Design review of an antibody Fv against CdiI

The target is CdiI from Gammaproteobacteria: MRYPCPCCGYLTFDEEPCGTYEICPVCYWEDDIAQNKDPDYDGGANGISLNNAKENFFKYGAIKREFLKNVRKPLDDESL

The starting Fv, numbered sequentially along each chain, is: VH: QVQLVQSGAEVKKPGSSVKVSCKASGGDFSRSLIHWVRQAPGQGLEYLGYIINLVDITNYNEKFKGRVTITADKSTSTAYMELSSLRSEDTAVYYCARSDVFDPDSAFNYWGQGTMVTVSS VL: DVVMTQSPLSLPVTLGQPASISCRSSQSLDDSDGDAYLYWFQQRPGQSPRRLIYKVSNRASGVPDRFSGSGSGTDFTLKISRVEAEDVGVYYCMQDDGTPYTFGQGTKLEIK

Co-folded model of the target and the binder:
Amino acid sequence: MRYPCPCCGYLTFDEEPCGTYEICPVCYWEDDIAQNKDPDYDGGANGISLNNAKENFFKYGAIKREFLKNVRKPLDDESL
Amino acid sequence: QVQLVQSGAEVKKPGSSVKVSCKASGGDFSRSLIHWVRQAPGQGLEYLGYIINLVDITNYNEKFKGRVTITADKSTSTAYMELSSLRSEDTAVYYCARSDVFDPDSAFNYWGQGTMVTVSS
Amino acid sequence: DVVMTQSPLSLPVTLGQPASISCRSSQSLDDSDGDAYLYWFQQRPGQSPRRLIYKVSNRASGVPDRFSGSGSGTDFTLKISRVEAEDVGVYYCMQDDGTPYTFGQGTKLEIK
């Protein structure tokens, strides 16, 4: 069973995102429990808040522009 | 071809609100960002904020946060900008502009015709 | 906020001659993806702005090749190789590297 990424919503996580440090291959969000619980917290693993990362992903396709070359489009079985 | 058509000119009293519309035709409105920019008479351009229509995420210039509200109605392909507590310095032409989601090369590729808002007592 | 400073603010040009407009940002616009997020807009008298250049040097669709952009870091330039009468208007640079997006003050190009 795969789980939705807290940032982009695609089913890219093999485990429930509860601080696993798994990185989403579609948006590059790293699973950090503090940032999942406080979407405005800009510390943690990602150095950008969850809310700002979502905004960036929908603008241009990754949590930060520096990661555009590290991400891929979602697979068919990763969409709900 | 995408077109953005804005609502007509408005004259408002200080302390009131104005809501400007921006109707899109062509393209996929749900996969667009609508930006709002204003220009006071004889002055330069000033950014207000945007809405990402796909997910209804807004971003506001902090200078206007608390007075500006940006919304969209996907069923009518129309974005709205509401500015409250109007002052005479809010007299300006208000423009909408479009970008596409996931496409940084599309930034501000289409502009509306502008809506003159005059705030006077 | 990132401050964008244009020079000159007024640019009278003889028809057929080149024109050059400078834009300086208060911080580097270079991004780690290898792009700089600097744009140029043209506003003809009585019209809406129109995008001329995106990401420093890419001409928007329908923009004549006499317009070119260059620069990096904090220093950017818009050049018109040969000014035509239709080029009269105000030119703005803009950054979208940080929020809020900010514009330069504008450069008014006039035929002298």

All structures and outcomes here are computed predictions, and none has been tested by experiment.

The first step, VH N53I, ranks about the same as the starting design. Neither the asparagine nor the isoleucine keeps a consistent contact with CdiI, which probably explains why a change from polar to hydrophobic matters so little at this CDR-H2 position. The starting design remains the baseline.

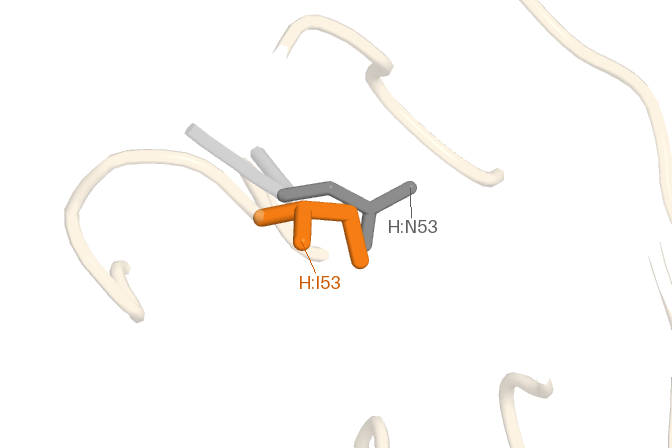
VH N53I, with no CdiI residue near enough to draw; close-ups show the old side chain in gray, the new one in orange and target residues in blue. The close-ups each come from a single predicted structure, whose polar contacts are dashed; the text counts only contacts that most of the models share.

VH I52R is predicted to bind far worse. In the baseline, this CDR-H2 isoleucine rests against E55 and F58 on a helix of CdiI, and with arginine the Fv has no reliably predicted position on the target. An arginine might seem a good partner for CdiI E55, but the likely reading is that this spot needs a compact hydrophobic group and cannot house a long, charged one. The mutation is dropped.

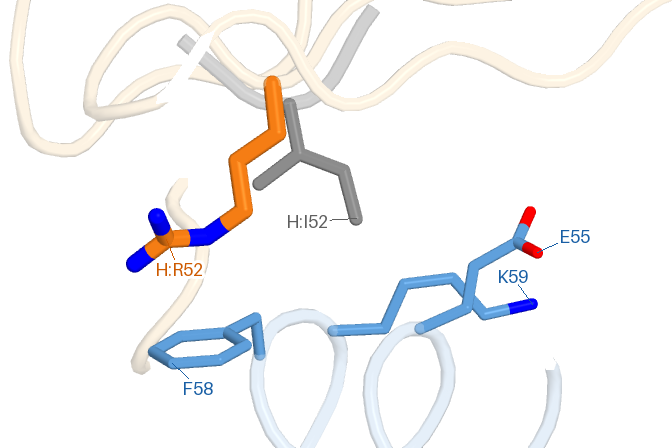
VH I52R overlaid on the baseline pose, beside CdiI E55, F58 and K59.

VH L54I + VH F102Y + VL D33N is predicted to be tolerated, ranking level with the baseline. VH I54 lies against CdiI F58 as the leucine does. VH Y102 keeps the phenylalanine's contacts with CdiI F57 and F58, along with its backbone hydrogen bonds to CdiI F58 and K59. Where VL D33 leans on CdiI R65, the asparagine hydrogen bonds to that residue's backbone, touches CdiI E66 and K69, and makes a backbone hydrogen bond to the latter. Elsewhere, VH N59 loses its packing against CdiI E55, and VL Y101 its hydrogen bond to CdiI K59. Gains and losses may cancel, and the set is not carried forward.

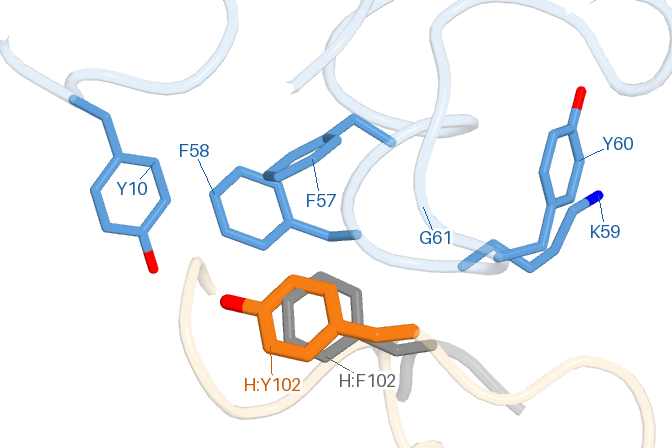
VH F102Y with CdiI Y10 and F57 through G61.

With VH V55F, the design ranks far worse. The valine sits against CdiI F58, while the phenylalanine variant yields no dependable model of the complex. Two aromatic rings can stack well, but only if there is room, and the larger side chain probably crowds a place that valine already fills. VH V55 stays.

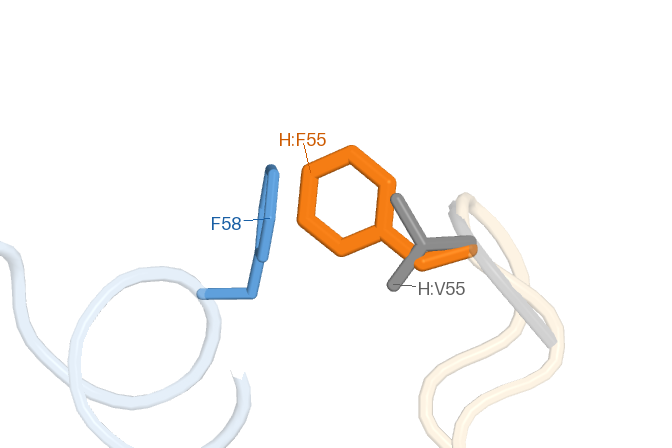
VH V55F overlaid on the baseline pose, next to CdiI F58.

VH D100E + VL Y37R + VL D96G is predicted to be severely damaging. In the baseline, VH D100 only grazes CdiI K59, whereas both VL residues hold CdiI R65: VL Y37 lies against it, and VL D96 offers a salt bridge and a backbone hydrogen bond. The variant cannot be placed with confidence. Removing an acid and adding a positive charge beside a target arginine is a plausible cause, although this step does not separate the mutations. All three are discarded.

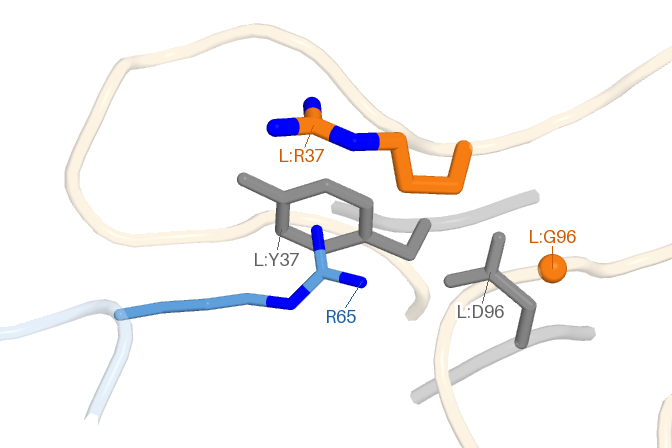
VL Y37R + VL D96G around CdiI R65.

VH F102G + VH D103T + VH P104E is predicted to bind better. In this stretch of CDR-H3, the glycine gives up the ring's packing against CdiI F57 and F58 but keeps the backbone hydrogen bond to CdiI F58. The backbone bond to CdiI K59 passes to VH T103, whose aspartate predecessor only skims the surface. VH E104 lies against CdiI Y60 as the proline does and adds a salt bridge to CdiI R65, while VL D96 gains one to CdiI K59. Better pairing with these basic residues may outweigh the lost ring, but no single mutation can take the credit. This design becomes the baseline.

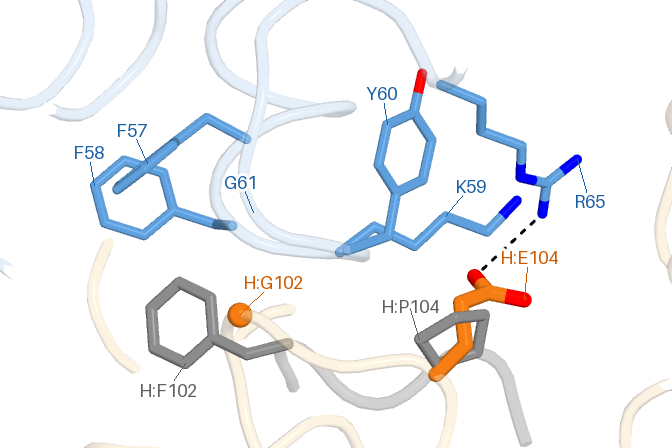
VH F102G + VH P104E with CdiI F57 through G61 and R65.

VH Y50R is predicted to destabilize the complex greatly. The tyrosine both hydrogen bonds to CdiI E55 and packs against it, and once it is replaced no trustworthy binding arrangement emerges. As at VH position 52, an opposite charge near CdiI E55 is not enough, which suggests that the shape of the ring and the placement of its hydroxyl matter more. The baseline keeps its tyrosine.

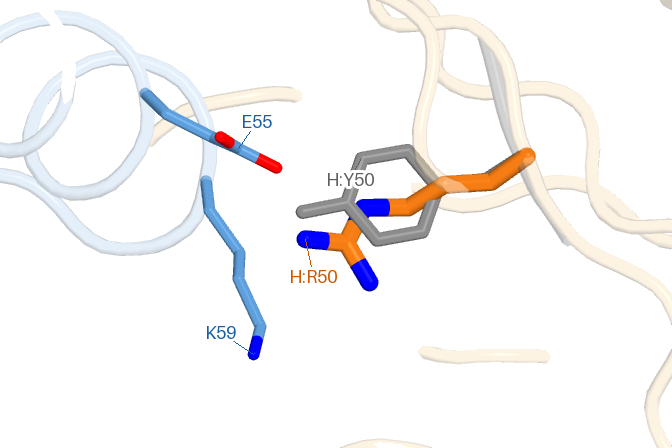
VH Y50R overlaid on the baseline pose, with CdiI E55 and K59.

VH I52M + VL S32G + VL Y101F ranks far worse. Before the change, VH I52 nestles against CdiI E55 and F58, VL S32 lightly touches CdiI E66, and VL Y101 packs against and hydrogen bonds to CdiI K59. Afterward the placement is too uncertain to read contacts from. The loss of isoleucine's branched shape or of the tyrosine hydroxyl could be responsible, as could a more flexible CDR-L1. None of the set is kept.

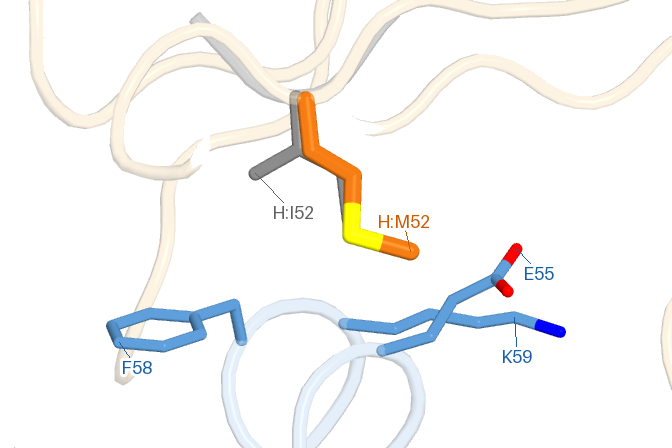
VH I52M overlaid on the baseline pose, near CdiI E55, F58 and K59.

VH G102E is predicted to be advantageous. Glycine contributes only its backbone hydrogen bond to CdiI F58. Glutamate preserves that bond, restores packing against CdiI F57 and F58, and reaches CdiI Y10, which it both touches and hydrogen bonds to. Its methylene groups appear to suit the aromatic patch, while its carboxylate offers a partner for the tyrosine hydroxyl. The gain comes even though CdiI K59 loses its backbone bond with VH T103 and its salt bridge with VL D96. The mutation joins the baseline.

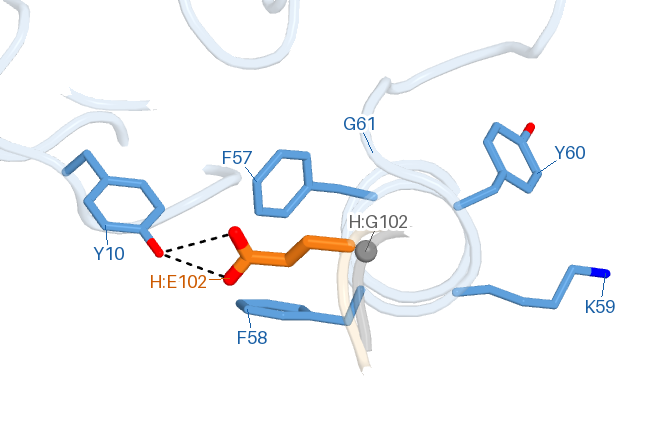
VH G102E with CdiI Y10 and F57 through G61.

VL D31L leaves the ranking essentially unchanged. The aspartate makes only glancing contact with CdiI R65 in this baseline, and the leucine has no lasting contact at all. This acid seems dispensable, perhaps because VL D96 and VH E104 already pair with the arginine. The mutation is not adopted.

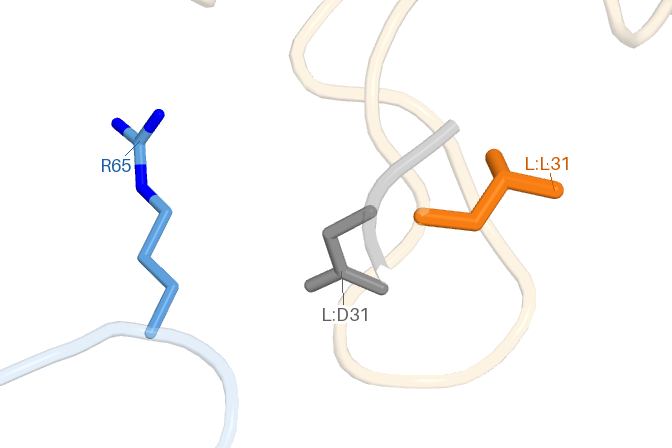
VL D31L near CdiI R65.

VH E102P + VL Y37D + VL D97E is predicted to bind far worse. The mutations replace the glutamate that engages CdiI Y10, F57 and F58, the tyrosine that supports CdiI R65, and an aspartate at the fringe of that arginine. No convincing complex is predicted for the variant. Proline could disrupt the CDR-H3 backbone bond, and aspartate lacks the broad face of a tyrosine, but the blame cannot be assigned from this step alone. The baseline stands.

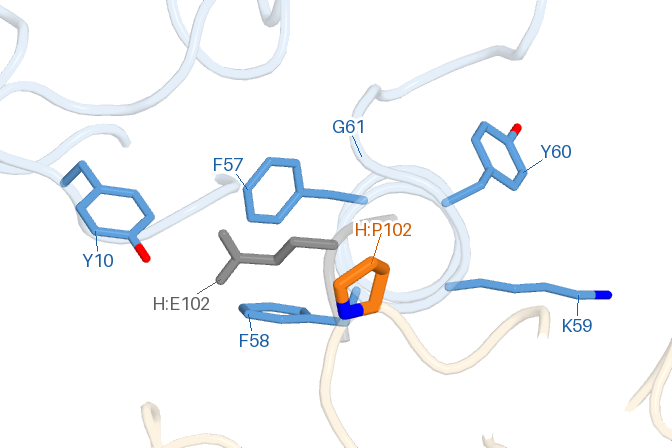
VH E102P with CdiI Y10 and F57 through G61.

VH L33S + VH I52V + VH V101D is predicted to be highly damaging. In the baseline, VH L33 lies against CdiI K59, VH I52 covers CdiI E55 and F58, and VH V101 just reaches CdiI F58. The variant's position on the target is unresolved. Each mutation removes hydrophobic surface facing the helix, and one puts a charge near a phenyl ring, so poorer nonpolar packing is a reasonable inference for the group. The set is rejected.

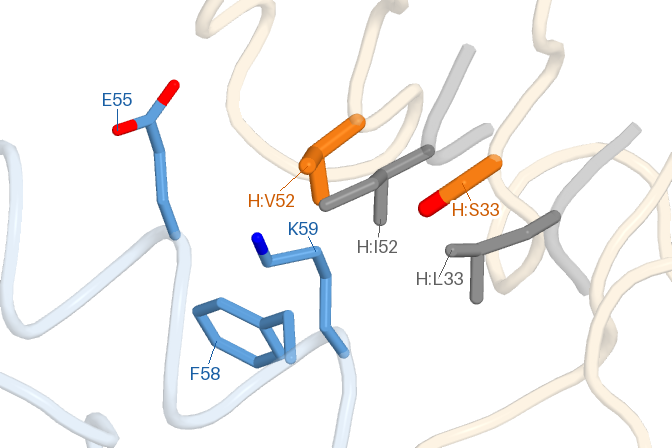
VH I52V + VH L33S with CdiI E55, F58 and K59.

On its own, VH E102P ranks far worse. Proline only brushes CdiI F57, F58 and G61, losing the glutamate's contacts with CdiI Y10 and the backbone hydrogen bond to CdiI F58. New packing by VH V101, VL D31 and VL S32 does not compensate. Phenylalanine, tyrosine, glycine and glutamate all make that backbone bond, so proline's missing amide hydrogen and rigid ring are the likely problem. This mutation could by itself account for the outcome of the earlier triple containing it. VH E102 is retained.

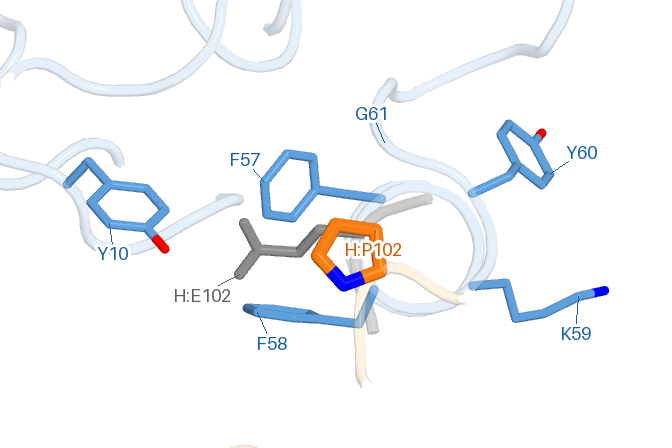
VH E102P beside CdiI Y10, F57, F58 and G61.

VH R31W is predicted to bind worse. Both arginine and tryptophan make only marginal contact with CdiI Y10, so the contacts do not explain the decline. The baseline keeps arginine at this CDR-H1 position.

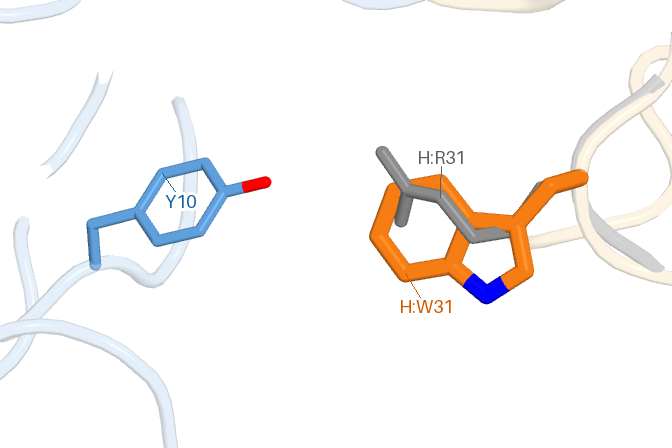
VH R31W next to CdiI Y10.

VH D100E is predicted to be tolerated, with no real change in rank. Either acid only just reaches CdiI K59, and the extra length brings no salt bridge. This points to VL Y37R, VL D96G or both as the source of the damage when they accompany it, though the baseline has changed since that step. The aspartate stays.

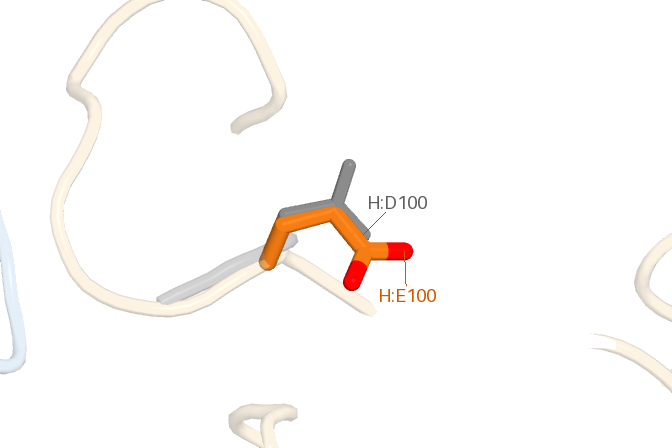
VH D100E, with no CdiI residue near enough to draw.

VH L54I is predicted to stabilize the complex. Leucine and isoleucine both rest on CdiI F58, and in the variant VH V101 also settles against that ring. Branching closer to the backbone may let CDR-H2 and CDR-H3 fit more snugly around it. The same mutation brings no net gain alongside VH F102Y + VL D33N, so its benefit may be masked there or may depend on the altered CDR-H3. It is carried forward.

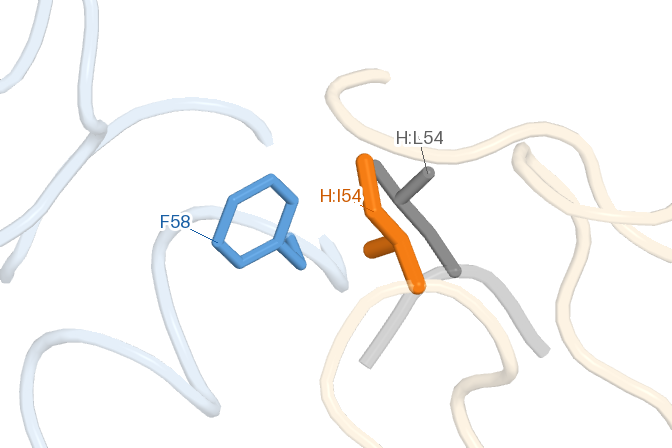
VH L54I against CdiI F58.

The best design overall carries VH L54I + VH F102E + VH D103T + VH P104E, with VL unchanged. It ranks far better than the start, and its interface is predicted with confidence.

Its sequence is: VH: QVQLVQSGAEVKKPGSSVKVSCKASGGDFSRSLIHWVRQAPGQGLEYLGYIINIVDITNYNEKFKGRVTITADKSTSTAYMELSSLRSEDTAVYYCARSDVETEDSAFNYWGQGTMVTVSS VL: DVVMTQSPLSLPVTLGQPASISCRSSQSLDDSDGDAYLYWFQQRPGQSPRRLIYKVSNRASGVPDRFSGSGSGTDFTLKISRVEAEDVGVYYCMQDDGTPYTFGQGTKLEIK

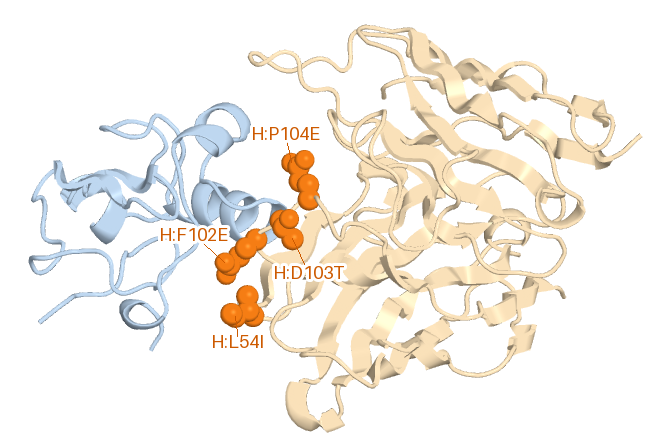
The whole final complex, with CdiI in pale blue, the Fv in pale orange and the side chains that differ from the start as orange spheres.

The predictions favor a binder that surrounds CdiI F58 with compact aliphatic side chains, here VH I52, VH I54, VH V55 and VH V101. Along the same helix, VH I57 covers CdiI K54 and E55, and VH L33 covers CdiI K59. Neutral hydrogen bonding partners, VH Y50 and VH N59, suit CdiI E55. VH position 102 appears to need a backbone that can bond to CdiI F58, and glutamate serves well there because it also reaches CdiI Y10, to which VH R31 hydrogen bonds in the final model too. Acids are favored around the target's basic patch: VH E104 and VL D96 pair with CdiI R65, supported by the ring of VL Y37, and VL D33 pairs with CdiI K69.

The predictions disfavor arginine at VH 50 or 52, phenylalanine at VH 55, proline at VH 102 and tryptophan at VH 31. Stripping hydrophobic surface from beside the helix, or replacing VL Y37 and VL D96, also looks risky, though that evidence comes only from combined mutations. VH 53, VH 100 and VL 31 accept the substitutions tried, without predicted gain.